The target was holo-[acyl-carrier-protein] synthase from Chlamydiota.

Target sequence: MSPILGLGIDIVEIDRIRKGIEEHGFRFTERLFTEEERAYCDAHVDPSPHYAGRFAAKEAIVKALGVGFGKEVSWQDIKILNDEKGKPHVYFSPAFLARLAAPSFLISISHEKNYVVATALWIDQEK

Starting binder: MTVEELLQRFLDGEDDAETVVESIIESLGGDLDEDEKAEVMEAINEAIEESDNPQEARELVFYFIALI

This is the structural model for those sequences.
């Protein structure tokens, strides 16, 4: 039985992300998202729900960890990418992994027209 | 004014998120280094935790990211 070490949830209004992209362009997306995440999102007809989903997922992850973005965790330390089946997975930067050895997360992202919700479970992997 | 005093103005409803973030950046000289960016982000996170309306307070993050 894998104990749950933390739980995070976040909800994001898609139009808030869309407004940030429209007003600030690459400057906004470059600071919040990795190159691979931007490439994935920008490949869609409407990138905004996908950007919002990754933003919400990153917020949920840091809430589960009990920290916030700042000195210990940057937006670039967390990367949300979908596998070939469309399932999102979380990847951490080498610097982050060195500080918090091998964190294991399950994430789920759901959206409708106006909002995206993301959940994150921090799971203790006993090996 | 300090970063914390400026954020308190937001929390008190005296200034909106965009105005507060612009003032913070100006108070630090306009071109923040990475340590200053991280410190301001931590202060913003604390302000969001104190806010009665966390979704509205999240505008601090969006404006800060956009302006630095």
């Amino acid at each position: 039985m894998s104990p749950i070490l933390g739980l995070g949830i976040d909800i994001v209004e898609i139009d808030r992300i869309r407004k940030g992209i429209e007003e600030h362009g690459f400057r906004f997306t470059e600071r919040l998202f990795t190159e691979e995440e931007r490439a994935y999102c920008d490949a869609h007809v409407d990138p905004s729900p996908h950007y919002a989903g990754r933003f919400a997922a990153k917020e949920a992850i840091v809430k589960a960890l009990g920290v916030g973005f700042g000195k210990e965790v940057s937006w670039q330390d967390i990367k949300i990418l979908n596998d070939e089946k469309g399932k999102p997975h979380v990847y951490f930067s080498p610097a982050f992994l060195a500080r918090l050895a091998a964190p294991s997360f399950l994430i789920s992202i759901s959206h409708e027209k106006n909002y995206v919700v993301a959940t994150a479970l921090w799971i203790d992997q006993e090996k | 004014m300090t970063v914390e005093e400026l954020l308190q103005r937001f929390l008190d409803g005296e200034d909106d998120a965009e105005t507060v973030v612009e003032s913070i950046i100006e108070s630090l000289g306009g071109d923040l280094d990475e340590d200053e960016k991280a410190e301001v982000m931590e202060a913003i996170n604390e302000a969001i935790e104190e806010s009665d309306n966390p979704q509205e307070a999240r505008e601090l993050v969006f404006y800060f990211i956009a302006l630095i």

All structures and changes in binding described here were predicted by computation, and none was measured in the lab.

The first trial changed the binder's glutamate 42 to phenylalanine and phenylalanine 62 to leucine. Glu42 had hydrogen-bonded to the backbone of target Lys71, while Phe62 sat among target Arg16, Ile17, Phe28 and Phe55. The pair ranked far worse than the starting baseline. No reliable pose emerged, so shrinking the ring in that largely hydrophobic pocket was only one possible cause.

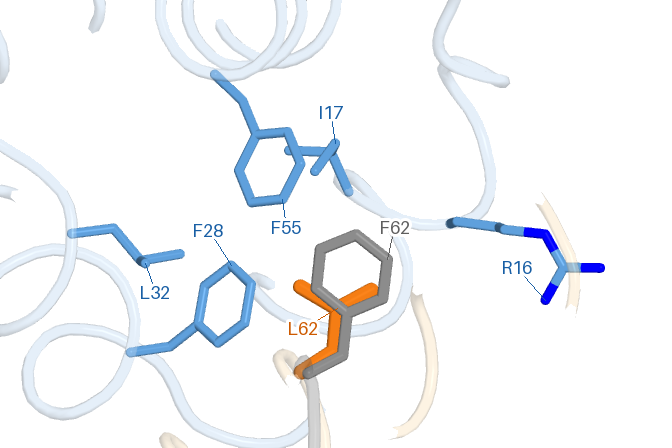
Phenylalanine 62 to leucine, with the old side chain gray, the new one orange, and target Arg16, Ile17, Phe28, Leu32 and Phe55 blue. Here and below, any dashes link polar atoms that lie close in one sampled model; the discussion ignores those that don't recur across predictions.

Next, binder glutamate 59, which formed a salt bridge with target Arg16, went to tryptophan. The calculation disfavored it. The indole lay against target Arg16 and Ile17, and binder Glu56 took over the bridge, but helix 3 lost contacts with the target's Phe69–Lys71 loop. The added packing apparently could not replace a well-placed carboxylate.

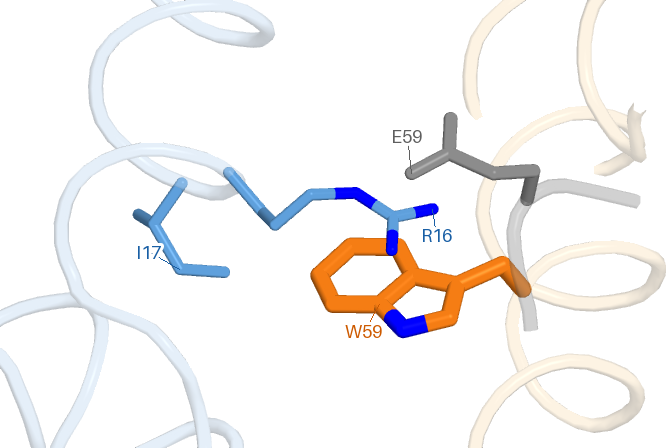
Glutamate 59 to tryptophan, beside target Arg16 and Ile17.

The third trial combined glutamate 59 to aspartate, shortening that same bridging residue, with alanine 66 to glutamine, where the methyl had touched target His24. It scored below the baseline. Asp59 kept the bridge and Gln66 reached across target His24 and Arg27, while binder Met41 left target Phe69. These contacts did not clearly explain the drop.

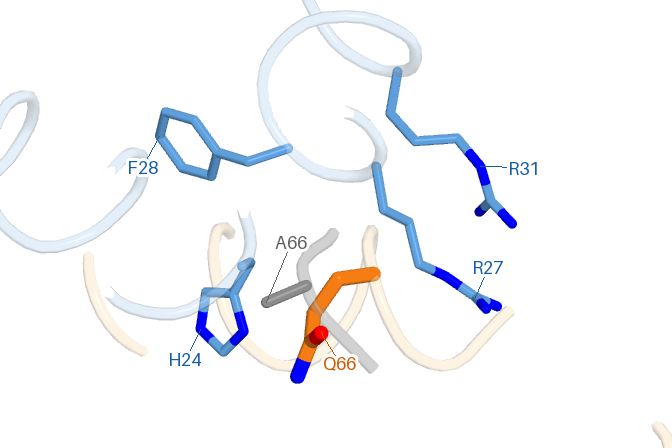
Alanine 66 to glutamine, near target His24 and Arg27.

Then came glutamate 18 to lysine, methionine 41 to glutamine and isoleucine 65 to valine. Glu18 had no lasting partner, Met41 rested on target Phe69 and Gly70, and Ile65 on target Arg31 and Leu32. The set was computed to be favorable and became the baseline. Gln41 and Val65 kept those neighbors, Lys18 stayed unengaged, and binder Tyr63 met target Glu23. No single change could be credited.

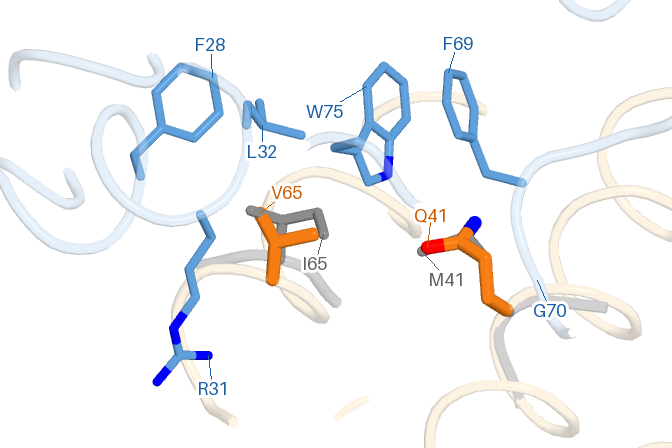
Isoleucine 65 to valine and methionine 41 to glutamine, with target Arg31, Leu32, Phe69 and Gly70.

Arginine 58 to lysine was tried with glutamate 59 to aspartate. On the target, Arg58 had bridged to Asp10, bonded to the Ile11 backbone and touched Phe55, but lay near Lys63; Glu59 paired with Arg16. This ranked better, and both changes were carried forward. Both salt bridges survived, and binder Gln55 gained contacts with target Val12 and Glu13. Less repulsion from target Lys63, or a closer fit of helix 4, may have helped.

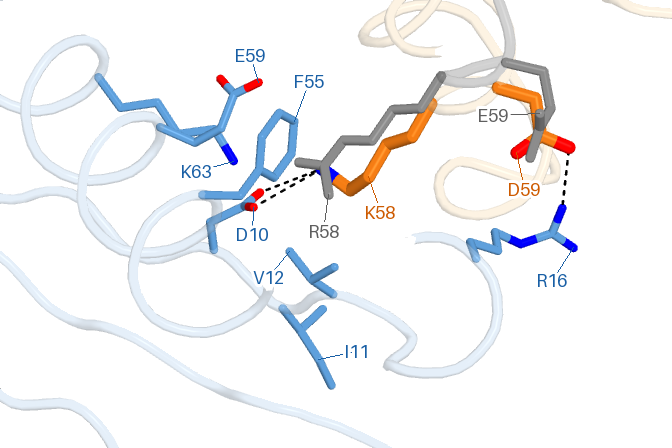
Arginine 58 to lysine and glutamate 59 to aspartate, with target Asp10, Arg16 and Lys63.

The sixth trial changed asparagine 45 to arginine and leucine 67 to valine. Asn45 had hydrogen-bonded to the backbone of target Phe69, whereas Leu67 only grazed target Arg27. The result was computed to be unfavorable. Arg45 lay on target Gly68 without that bond, and binder Gln41 traded the loop for target Trp75, suggesting a poorer fit along the loop.

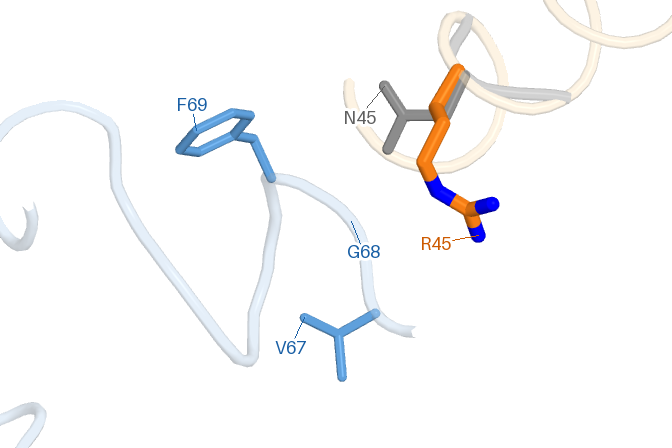
Asparagine 45 to arginine, beside target Val67, Gly68 and Phe69.

Binder aspartate 59, the partner of target Arg16, was then changed to asparagine. The variant scored far below the baseline. A neutral hydrogen bond replaced the salt bridge, although binder Glu56 again paired with the arginine. Since the two side chains are nearly the same shape, the charge at 59 was probably what mattered.

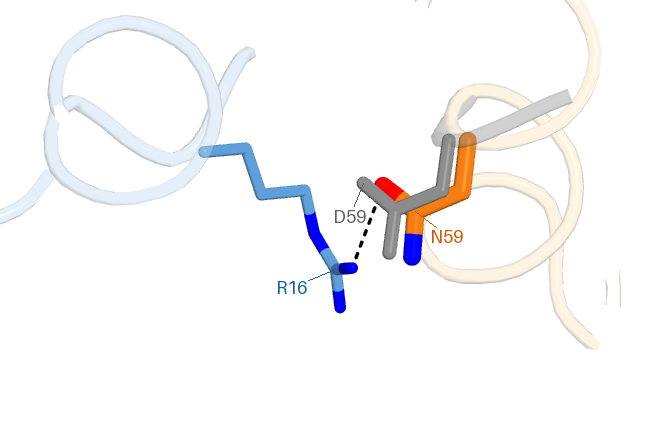
Aspartate 59 to asparagine, facing target Arg16.

Valine 65 to lysine altered a binder residue nestled against target Arg31 and Leu32. It was strongly disfavored by the calculation, and the binder could not be placed with confidence. A long cation would presumably suit neither the hydrophobic leucine nor the positive arginine.

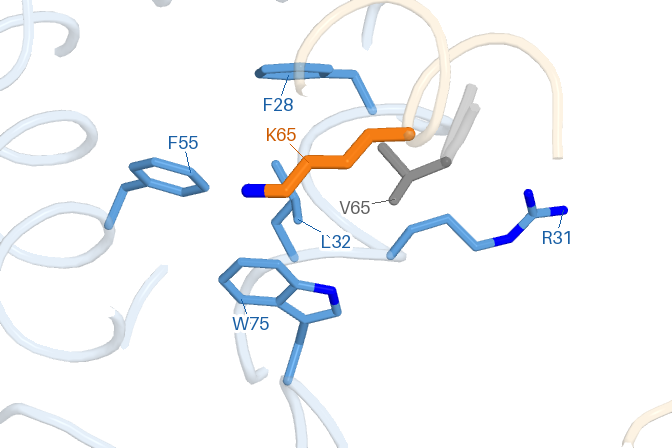
Valine 65 to lysine, overlaid on the earlier pose, with target Phe28, Arg31 and Leu32.

The ninth trial took asparagine 45 to valine and leucine 67 to tryptophan, revisiting the bond to target Phe69 and the glancing contact with target Arg27. It ranked far worse. Trp67 made a backbone hydrogen bond to that arginine, but Val45 scarcely reached the loop. Losing the asparagine's bond was again a plausible cause, though not an isolated one.

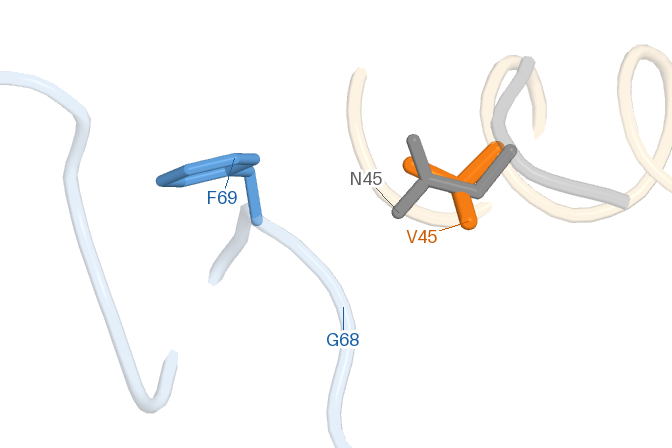
Asparagine 45 to valine, near target Gly68 and Phe69.

Phenylalanine 62 to tryptophan enlarged the binder's ring among target Arg16, Ile17, Phe28, Leu32 and Phe55. This scored below the baseline. The indole gained target Val12 but lost Leu32, and binder Gln55 lost a backbone hydrogen bond with target Arg16. The pocket seemed to admit the larger ring only by disturbing its surroundings.

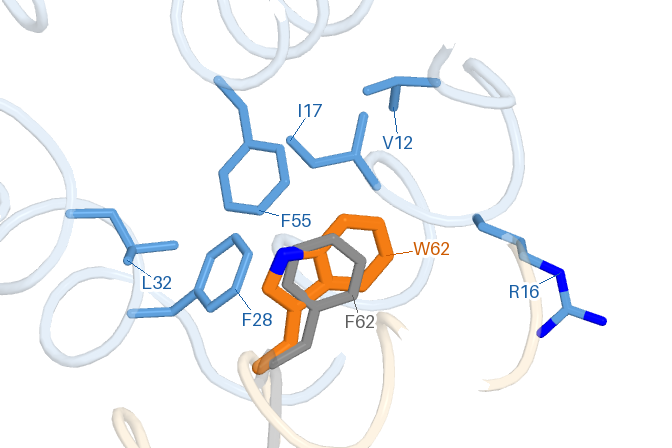
Phenylalanine 62 to tryptophan, among target Val12, Ile17, Phe28, Leu32 and Phe55.

Binder valine 61, which leaned on target Trp75, was next changed to phenylalanine. The change was computed to be highly unfavorable. The ring additionally reached target Leu32 and Phe55, while binder Phe62 lost that leucine, so the two aromatics may have competed for space.

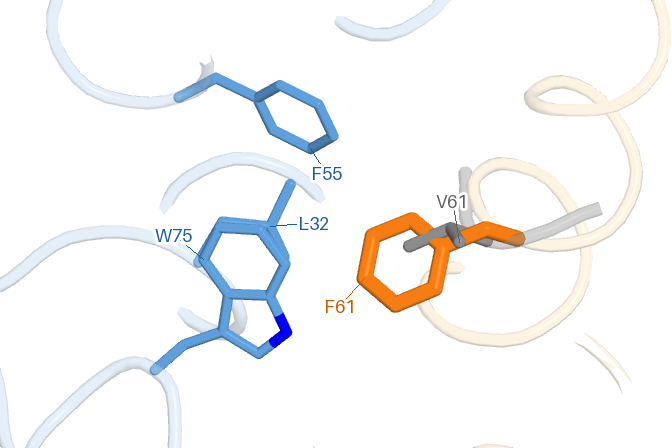
Valine 61 to phenylalanine, with target Leu32, Phe55 and Trp75.

At the binder's C terminus, isoleucine 68 to threonine replaced a residue held only by a backbone hydrogen bond to target Arg31. The calculation favored it, and it joined the baseline. Thr68 hydrogen-bonded to the same arginine, which binder Lys37 now also approached. A small hydroxyl-bearing side chain likely suited this charged spot better than a hydrocarbon.

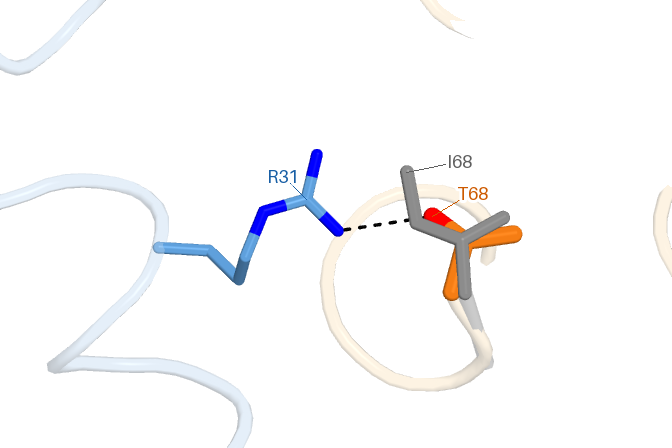
Isoleucine 68 to threonine, beside target Arg31.

Tyrosine 63 to glycine, valine 65 to alanine and leucine 67 to glycine came together. Val65 had contacted target Phe28, Arg31 and Leu32, while the other two brushed the target's Glu23–Arg27 stretch. The design ranked far worse and gave no dependable pose. Two glycines could have loosened helix 4, and alanine could have underfilled the hydrophobic patch.

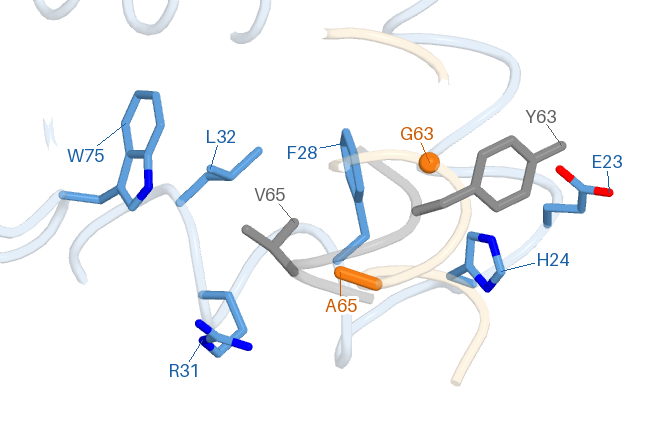
Valine 65 to alanine and tyrosine 63 to glycine, overlaid on the earlier pose, with target Glu23, His24, Phe28, Arg31 and Leu32.

Another trial joined lysine 37 to aspartate, alanine 38 to glutamate and phenylalanine 62 to tryptophan. Lys37 had been near target Arg31, Ala38 against target Gly70 and Lys71, and Phe62 in its pocket. The combination scored far below the baseline. Asp37 formed a salt bridge with the arginine, Glu38 kept the loop contacts, and Trp62 sat as before. Tryptophan alone had cost less, hinting that the acids added a penalty despite the new bridge.

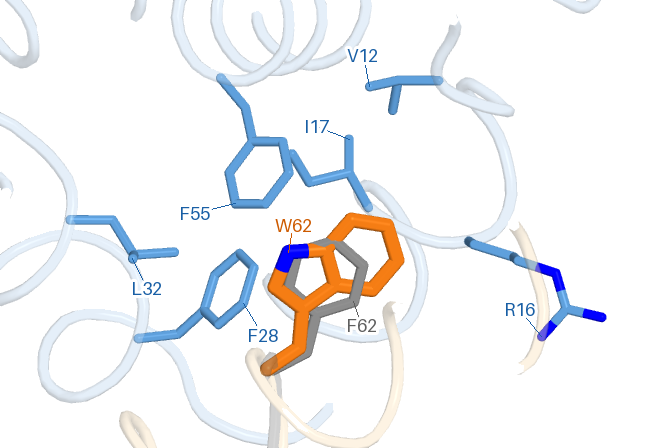
Phenylalanine 62 to tryptophan, with target Val12, Arg16, Ile17, Phe28 and Phe55.

Asparagine 45 to histidine, glutamine 55 to valine and threonine 68 to phenylalanine followed. The old residues had hydrogen-bonded, respectively, to the target's Phe69 backbone, its Ile11 and Glu13 backbone, and its Arg31. The calculation heavily disfavored the set. His45 merely touched target Gly68, and Val55 target Glu13, while Phe68 lay on target Arg31 and bonded through backbone. The loss of several side-chain hydrogen bonds probably contributed.

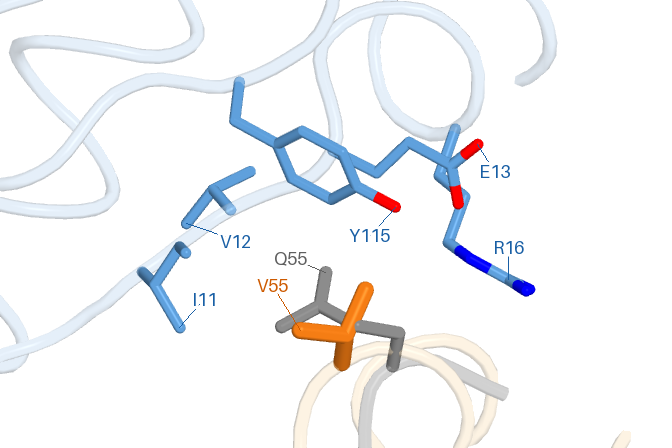
Glutamine 55 to valine, near target Ile11, Val12, Glu13 and Arg16.

The next trial made glutamine 55 to asparagine, aspartate 59 to glutamate and threonine 68 to isoleucine, at contacts with the target's Ile11–Glu13 strand, Arg16 and Arg31, respectively. It ranked far worse. Asn55 kept its hydrogen bonds and Glu59 its bridge, but neither packed against target Arg16, and Ile68 hardly met the target. Undoing the threonine likely explained part of the loss.

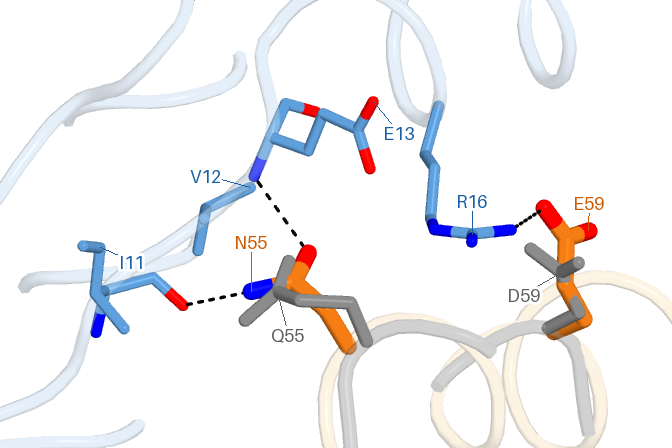
Glutamine 55 to asparagine and aspartate 59 to glutamate, with target Ile11, Val12, Glu13 and Arg16.

Glutamate 56 to proline changed a binder residue that only skimmed target Arg16. It scored about level with the baseline and was not kept. Pro56 rested against the arginine, perhaps tolerated because proline is least disruptive near the start of a helix.

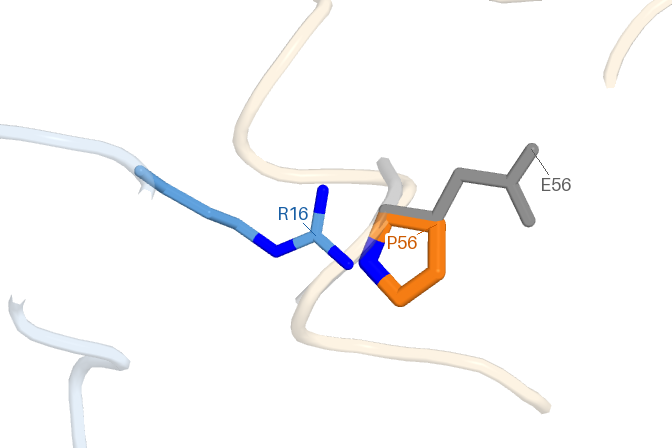
Glutamate 56 to proline, beside target Arg16.

The best design came from the twelfth trial and carried Lys18, Gln41, Lys58, Asp59, Val65 and Thr68. It ranked far better than the start, with a confidently predicted interface.

Final binder: MTVEELLQRFLDGEDDAKTVVESIIESLGGDLDEDEKAEVQEAINEAIEESDNPQEAKDLVFYFVALT

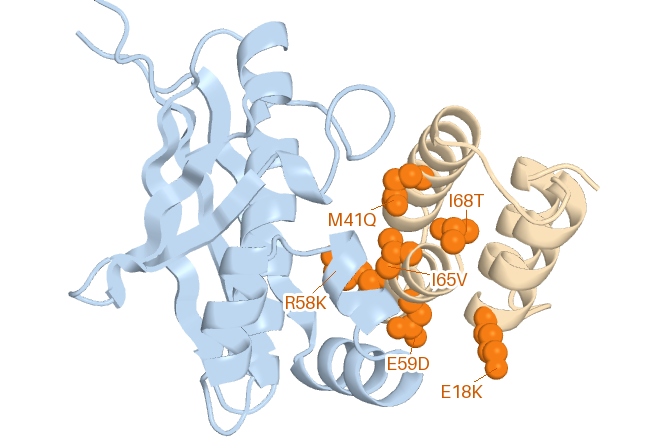
The final complex, with the target pale blue, the binder pale orange and side chains that differ from the start as orange spheres.

Overall, the predictions favored a binder with a closely sized hydrophobic center on helix 4: Phe62 in the pocket formed by target Ile17, Phe28, Leu32 and Phe55, flanked by valines at 61 and 65. Around it they favored a negative charge at 59 for target Arg16, with aspartate doing best alongside Lys58, which paired with target Asp10. The preferred design also kept the amides of Asn45 and Gln55 on the target's backbone, and placed a small polar Thr68 at target Arg31. The calculations argued against larger rings at 61 or 62, lysine at 65 and an uncharged residue at 59. Less certainly, because these changes came in groups, they also argued against replacing either amide or putting glycines into helix 4.